# Fitting a nanobody to a CVNH domain

How do you cover exposed greasy side chains without stranding the charges beside them? This site on a CVNH domain protein from Ceratobasidium sp. AG-Ba mixes leucines, which favor burial, with aspartates, which need polar partners when they give up water.

The target sequence was: MSFSRNSRNIHLEGDATLVAECERAGGRGFANSTLNLNTCLGNIDGSFKWGQTDYSLTALNVRLEGTVLKARLQRAESAAEFKESQVNLDDHIENHNGQLRYTP

The starting nanobody was: QVQLQESGGGLVQPGGSLRLSCIASGRTSSLYAMGWFRQVPGKERTFVSGINLDTGNAYYVNSVKGRFTISRDRAKNTVYLQMNSLKPEDTAVYYCAAKPRNYMYDYWGQGTQVTVSS

Backbone model:
Amino acid sequence: MSFSRNSRNIHLEGDATLVAECERAGGRGFANSTLNLNTCLGNIDGSFKWGQTDYSLTALNVRLEGTVLKARLQRAESAAEFKESQVNLDDHIENHNGQLRYTP
Amino acid sequence: QVQLQESGGGLVQPGGSLRLSCIASGRTSSLYAMGWFRQVPGKERTFVSGINLDTGNAYYVNSVKGRFTISRDRAKNTVYLQMNSLKPEDTAVYYCAAKPRNYMYDYWGQGTQVTVSS
């Protein structure tokens, strides 16, 4: 289930740390949770790629707008080119009992 | 503050090899990644390779994949770029750069010249 449906105060710290208050199972309040997106997102030729790592190594202007992570990602085909790219974190990030988790 | 010192550049024939080193000193515990950029006169500085200092995961631009290998020695705060099968197109000044966890590549070395010619 997409984490945004039962999480609040969703934001990015630095280039890669997703932070949210995530509701615990059974409506038992909220837990502070973080997830290092560099562990589950990479940059393949200027596009975000789930299941890869370390997208921030070759990223500029990284920001989070709602649940959409946006950045300029370096192209592999041309080292001087960057591509404005985005990925919706709701596609693969879930709230499991108050904890943010990447789900393939 | 972080200071970076490159070494290992020089003149080599096509097909040859060089190994660049970059030693980081100062507040190195704040660093997430180190990498190599290169610059040909009159052109922008471009990314070559980078490495996550915690995990050792490496990234390469396509033009160097299979020929260059980035690695790290955590004990020495040193990053290496092994450059094999060098081509004239690899001729450039190579810069070491370091990226703190919450910032862009903010620290840069002085550059070391690599020249590949007959």

Every effect on binding described here, like every structure, was computed rather than measured. Each round compared script-chosen substitutions with the reference, the best design up to that point. Substituted residues always belong to the nanobody and the residues they touch to the target, with numbering sequential along each chain.

## Round 1

Glycine 50 to leucine came with asparagine 57 to serine, both in CDR2. Gly50 had grazed target Leu57, while Asn57 hydrogen-bonded to Thr53 and Asp54. The variant was predicted to bind far more weakly. No reliable pose emerged, but leucine may have crowded a tight space.

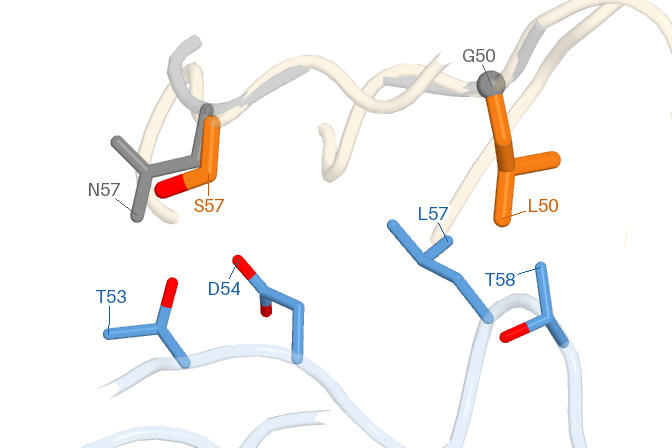
Glycine 50 to leucine and asparagine 57 to serine overlaid on the earlier pose, with old side chains gray, new ones orange and target Thr53, Asp54 and Leu57 blue. In every panel, a dashed line is a polar contact in that particular model; the text follows the consensus of the predictions, so the two can differ.

## Round 2

Tyrosine 32 to arginine replaced a CDR1 ring that lay against target Leu57 and hydrogen-bonded to Asn38 and Asp54. Asparagine 102 to serine altered a contact with Gly14. Together they were predicted to weaken binding. The pose was uncertain, though arginine plausibly lacked tyrosine's snug fit.

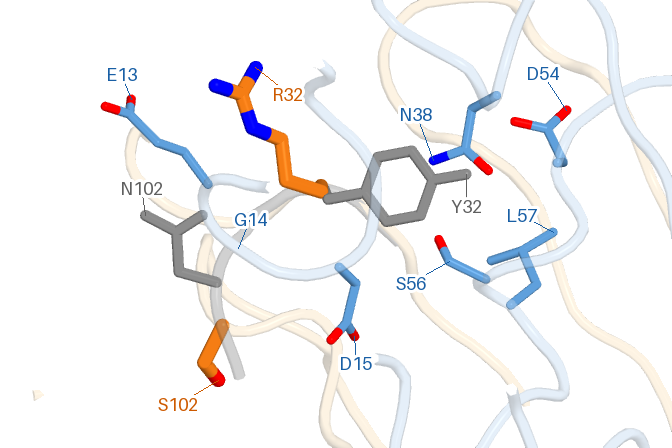
Tyrosine 32 to arginine and asparagine 102 to serine, overlaid near target Gly14, Asn38 and Asp54.

## Round 3

Next came asparagine 52 to serine and arginine 101 to histidine. Asn52 had hydrogen-bonded to target Asp54, whereas Arg101 had no consistent partner. Predicted binding weakened, and the complex was poorly defined. Serine may have been too short to reach the aspartate.

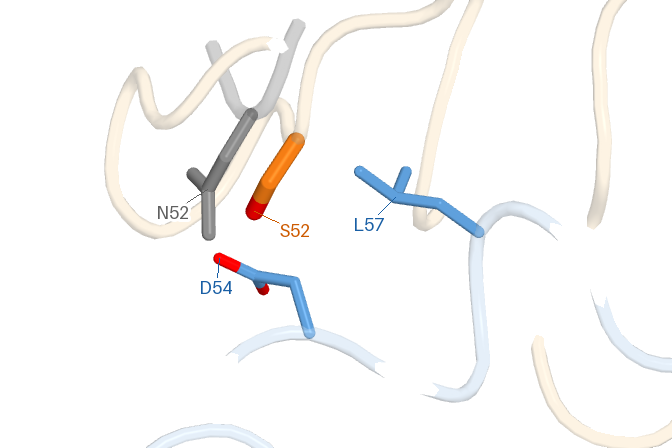
Asparagine 52 to serine, beside target Asp54 and Leu57.

## Round 4

Threonine 55 to asparagine and methionine 104 to alanine changed residues that brushed target Asp54 and rested on Leu60, respectively. This design was predicted to bind more weakly. Without a dependable pose, lost coverage of Leu60 was only a possible cause.

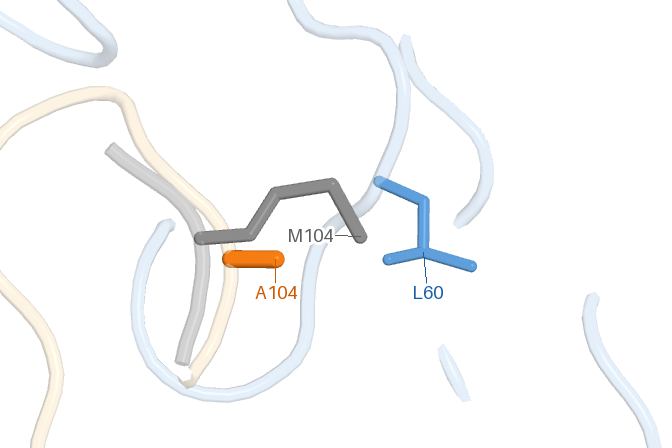
Methionine 104 to alanine, overlaid near target Leu60.

## Round 5

Tyrosine 32 to histidine and asparagine 57 to serine each replaced a hydrogen-bond partner of target Asp54. The pair was predicted to weaken binding. New contacts could not be assigned, but shorter side chains might have left the carboxylate underserved.

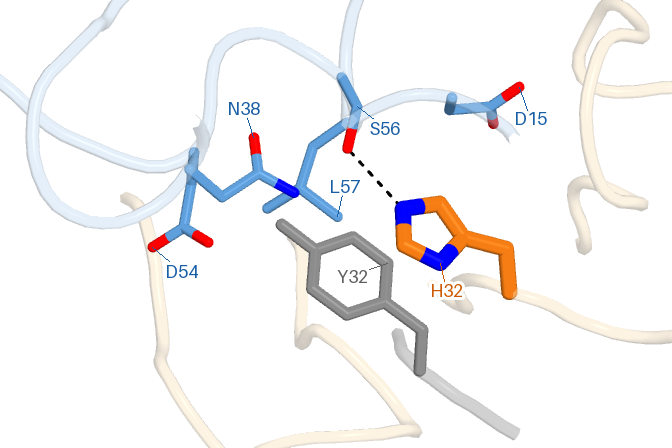
Tyrosine 32 to histidine, near target Asn38, Asp54 and Leu57.

## Round 6

In CDR3, lysine 99 to glutamine accompanied tyrosine 103 to histidine. Lys99 had formed a salt bridge with target Asp15, which Tyr103 only skimmed. The prediction was weaker binding, with no settled pose. Losing the positive charge was a likely contributor.

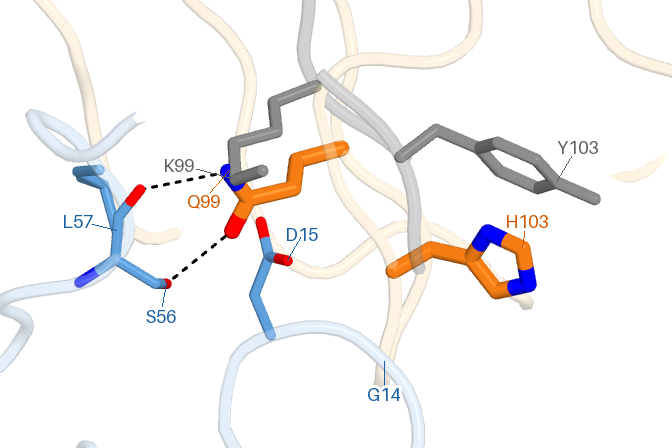
Lysine 99 to glutamine and tyrosine 103 to histidine, near target Asp15 and Leu57.

## Round 7

Tyrosine 32 to leucine and alanine 33 to tryptophan changed neighbors that both sat against target Leu57. Binding was predicted to be much weaker. The geometry was unresolved, but leucine has no hydroxyl for hydrogen bonding, and tryptophan may not have fitted.

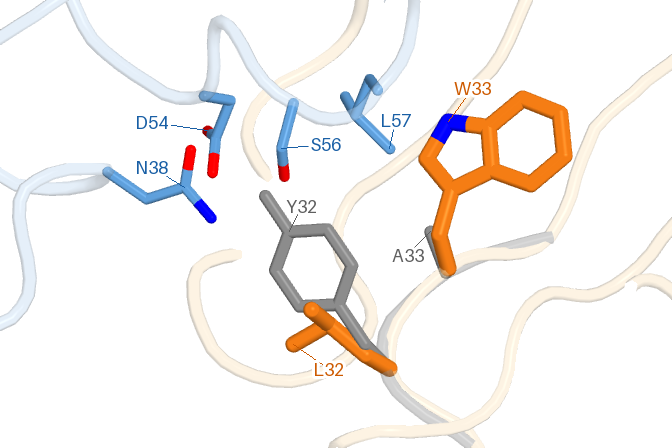
Tyrosine 32 to leucine and alanine 33 to tryptophan, overlaid near target Asp54 and Leu57.

## Round 8

Alanine 33 to tyrosine revisited the contact with target Leu57, while asparagine 57 to leucine replaced a partner of Thr53 and Asp54. These were predicted to weaken binding greatly. No trustworthy pose resulted, though this second aromatic again hinted at limited room at position 33.

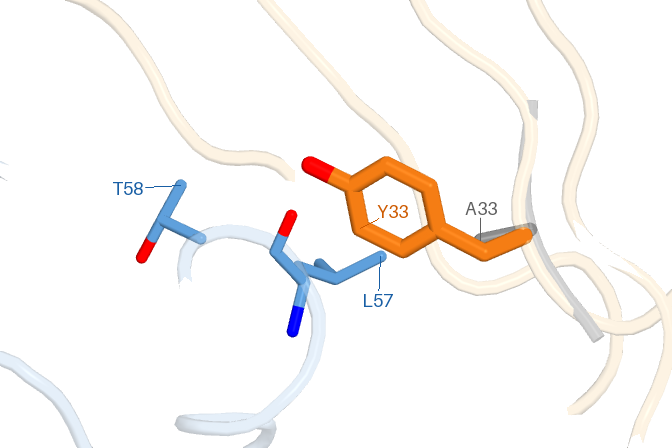
Alanine 33 to tyrosine, overlaid near target Leu57 and Thr58.

## Round 9

Tyrosine 59 to glutamine was paired with methionine 104 to lysine. The old residues had leaned on target Thr58 and Leu60, respectively. The variant was predicted to bind more tightly and became the reference.

In a shifted pose, Gln59 hydrogen-bonded to the side chain and backbone of target Thr53 and lay against Asp54 and Leu57. Lys104 merely grazed Leu60 and Phe82. Nanobody Arg45 gained a backbone bond to Ala79, while nanobody Tyr32 let go of Asp54 and Leu57. Glutamine's amide may have suited this polar edge, but neither substitution was tested alone.

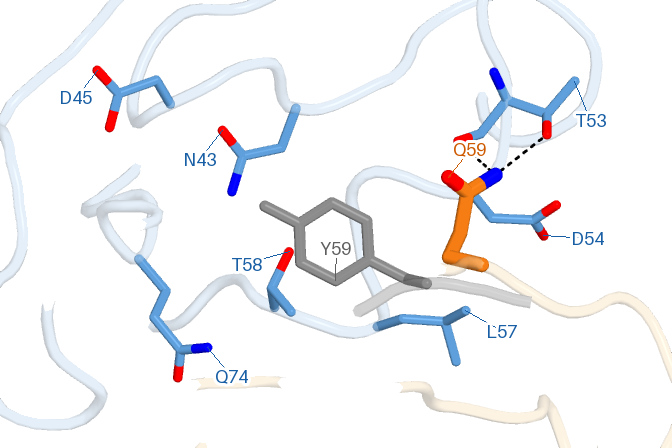
Tyrosine 59 to glutamine, near target Thr53, Asp54, Leu57 and Thr58.

## Round 10

Asparagine 57 to arginine came with asparagine 102 to tyrosine. Asn57 now only brushed target Asp54 and Leu57, but Asn102 hydrogen-bonded to Asp15, Asn61 and Val62, largely through backbone atoms. Predicted binding fell sharply, leaving no credible pose. A bulky ring might have disrupted that close network.

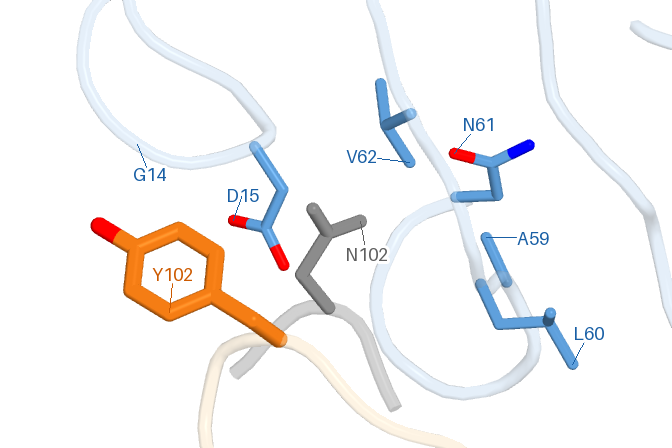
Asparagine 102 to tyrosine, overlaid near target Asp15, Asn61 and Val62.

## Round 11

The substitutions were arginine 101 to tyrosine and tyrosine 103 to valine. In the reference, Arg101 formed a salt bridge with target Asp15, and Tyr103 skimmed Ala59 and Leu60. The design was predicted to bind more weakly. The pose moved, leaving Tyr101 without a steady partner and Val103 just reaching Asp15, so apparently neither made up for the bridge.

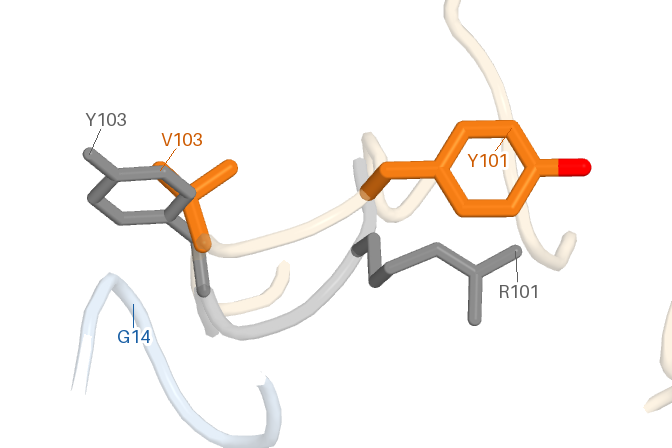
Arginine 101 to tyrosine and tyrosine 103 to valine, overlaid in the new pose near target Gly14.

## Round 12

Arginine 101 to asparagine replaced the same partner of target Asp15, while lysine 104 to tryptophan changed a residue in light contact with Leu60 and Phe82. The combination was predicted to strengthen binding and was carried forward.

Trp104 spread across target Thr58, Ala59, Leu60 and Phe82, while Asn101 scarcely met Asp15. The pose shifted again, returning nanobody Tyr32 to Asp54 and Leu57 but breaking the backbone bond to Ala79. Burying a nonpolar patch under the broad indole probably outweighed the lost salt bridge.

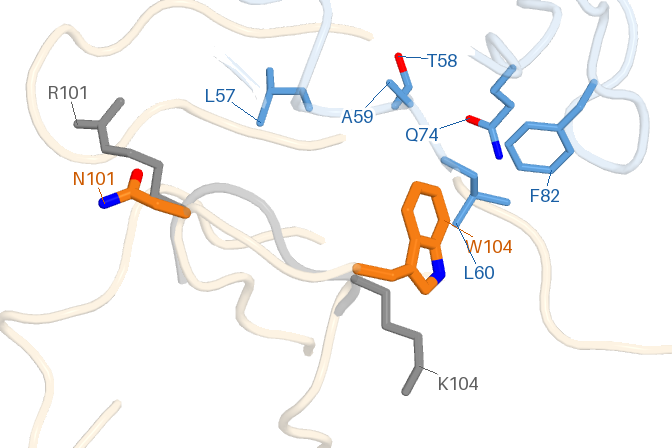
Lysine 104 to tryptophan and arginine 101 to asparagine, overlaid in the new pose near target Leu60 and Phe82.

## Round 13

Isoleucine 51 to valine and tyrosine 103 to glycine trimmed residues that had only grazed target Leu57 and Asp15, respectively. Predicted to bind more tightly, this design became the reference.

Val51 kept its marginal contact, while the Gly103 backbone hydrogen-bonded to Asp15. Glycine's flexibility may have let the loop turn toward the carboxylate, although valine's share could not be separated.

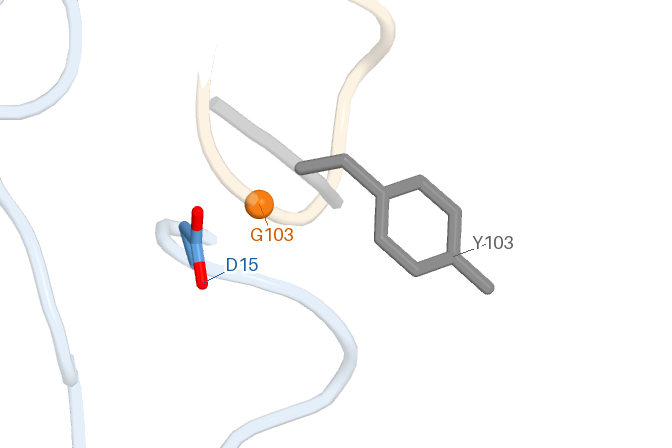
Tyrosine 103 to glycine, beside target Asp15.

## Round 14

Tyrosine 32 to serine and asparagine 57 to lysine replaced residues that together hydrogen-bonded to target Asn38, Thr53 and Asp54. They were predicted to weaken binding severely. Ser32 only brushed Asp15, and Lys57 hardly reached Asp54. A nearby positive charge seemed a poor exchange for well-aimed hydrogen bonds and a ring over Leu57.

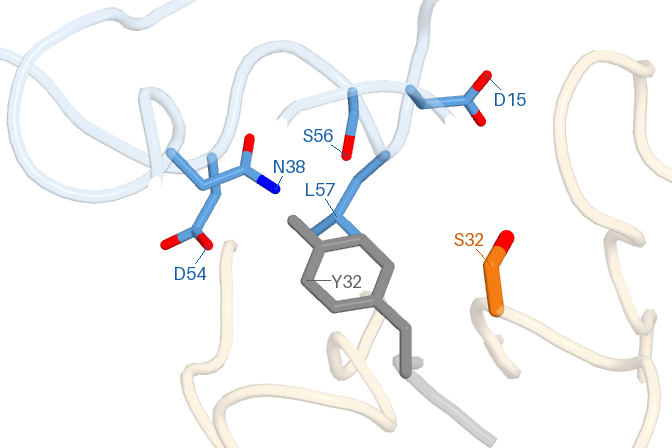
Tyrosine 32 to serine, near target Asp15, Asn38, Asp54 and Leu57.

## Round 15

Glutamine 59 to tyrosine and tryptophan 104 to methionine restored two starting residues. Gln59 had hydrogen-bonded to target Thr58 and the Asp54 backbone, while Trp104 covered the Leu60 patch. The variant was predicted to bind far more weakly.

Tyr59 found hydrogen bonds to Asn43 and the Gln74 backbone, but Met104 only skimmed Leu60, and nanobody Gly103 lost its bond to Asp15. Tryptophan may therefore have both covered the patch and steadied CDR3.

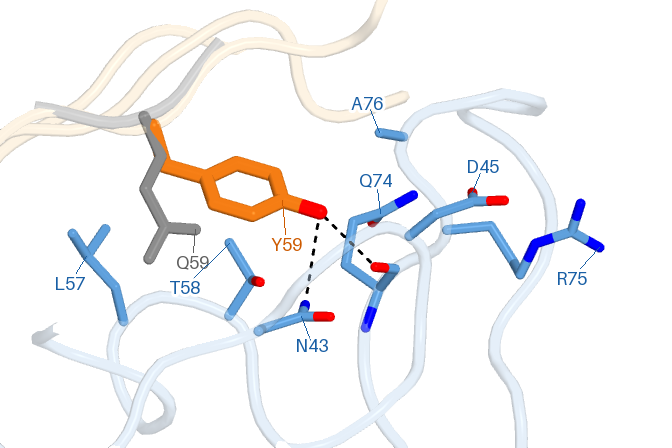
Glutamine 59 to tyrosine, near target Asn43, Thr58 and Gln74.

## Round 16

Asparagine 52 to serine and asparagine 57 to tyrosine exchanged two amides bonded to target Asp54. Computed binding weakened. Ser52 made only glancing contacts, while Tyr57 rested on Asp54 and Leu57. Packing against an aspartate apparently could not replace hydrogen bonding to it.

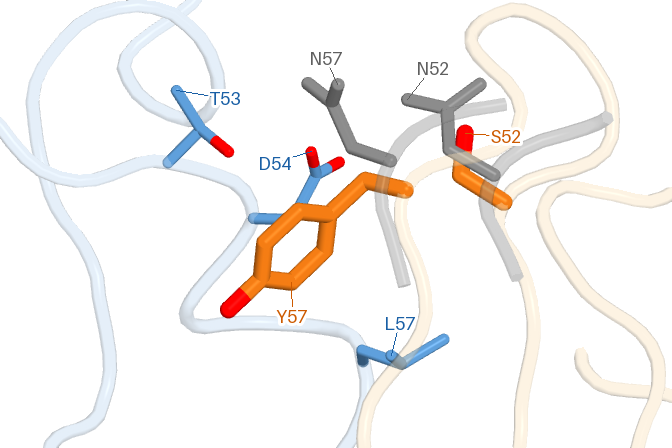
Asparagine 52 to serine and asparagine 57 to tyrosine, near target Thr53, Asp54 and Leu57.

## Round 17

Valine 51 to proline and asparagine 101 to serine altered faint contacts with target Leu57 and Asp15. Much weaker binding was predicted. Both new residues stayed peripheral, so their own contacts did not explain it. Nanobody Tyr32 lost its hold on target Asp54 and Leu57, while the nanobody's own Asp54 gained bonds to Asn36 and Asn38, perhaps because proline distorted the backbone.

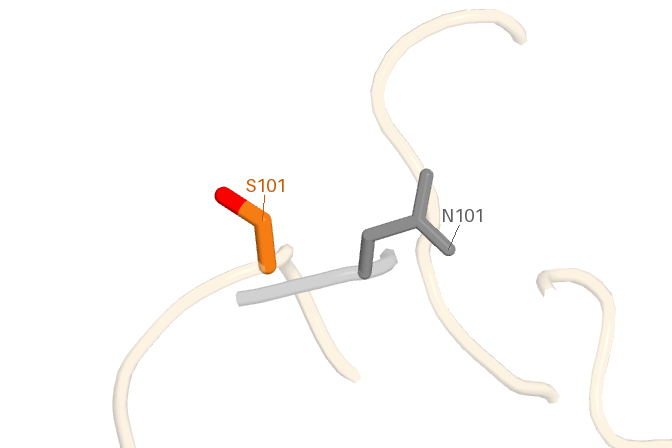
Asparagine 101 to serine, with no target residue close enough to draw.

## Round 18

Glycine 50 to tyrosine joined tyrosine 105 to leucine. Gly50 had grazed target Leu57, and Tyr105 had hydrogen-bonded to that residue's backbone. The pair was predicted to weaken binding greatly. No pose was convincing, but crowding at position 50 and the missing hydroxyl at 105 were both plausible causes.

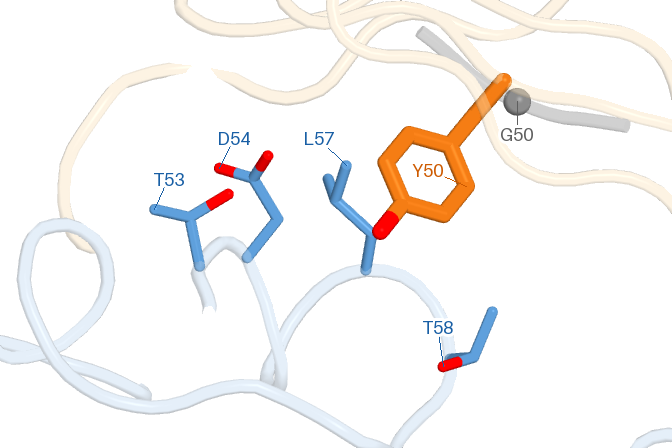
Glycine 50 to tyrosine, near target Leu57 and Thr58.

## Round 19

Valine 51 to phenylalanine enlarged a residue at the fringe of target Leu57, and tryptophan 104 to methionine replaced the cover over Leu60 and Phe82. This design was predicted to bind far more weakly. Its placement was uncertain, though methionine probably covered less of the patch, and phenylalanine may have strained CDR2.

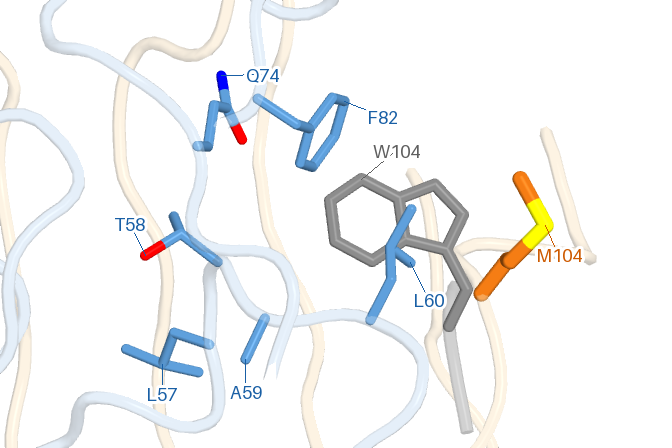
Tryptophan 104 to methionine, near target Thr58, Ala59, Leu60 and Phe82.

## What this target wants

The best design came from round 13 and was predicted to bind far more tightly than the start, with a confidently modelled interface. It carried five new residues: Val51, Gln59, Asn101, Gly103 and Trp104.

Its sequence was: QVQLQESGGGLVQPGGSLRLSCIASGRTSSLYAMGWFRQVPGKERTFVSGVNLDTGNAQYVNSVKGRFTISRDRAKNTVYLQMNSLKPEDTAVYYCAAKPNNGWYDYWGQGTQVTVSS

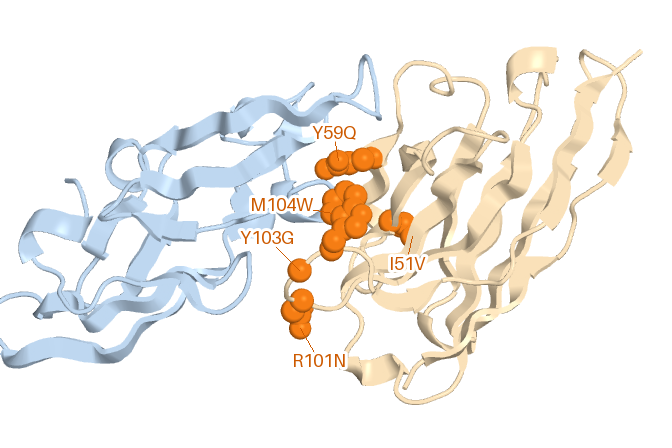
The final complex, with the target pale blue, the nanobody pale orange and side chains that differ from the start as orange spheres.

The predictions favored surrounding target Asp54 with neutral hydrogen-bond donors: nanobody Tyr32, Asn52 and Asn57, plus Gln59 at its backbone. They also favored a broad aromatic at position 104 over target Leu60 and Phe82. Target Asp15 paired with the nanobody's positive Lys99 and flexible Gly103, while target Leu57 took packing from Tyr32 and a backbone hydrogen bond from Tyr105. Framework residues, including Phe47 and Asn62, extended the interface but were never varied.

Because substitutions came in pairs, individual preferences remained inferences. Still, the predictions favored keeping positions 33 and 50 small, avoiding proline or a bulky ring at 51, and preserving both the donors around target Asp54 and the tryptophan over the nonpolar patch.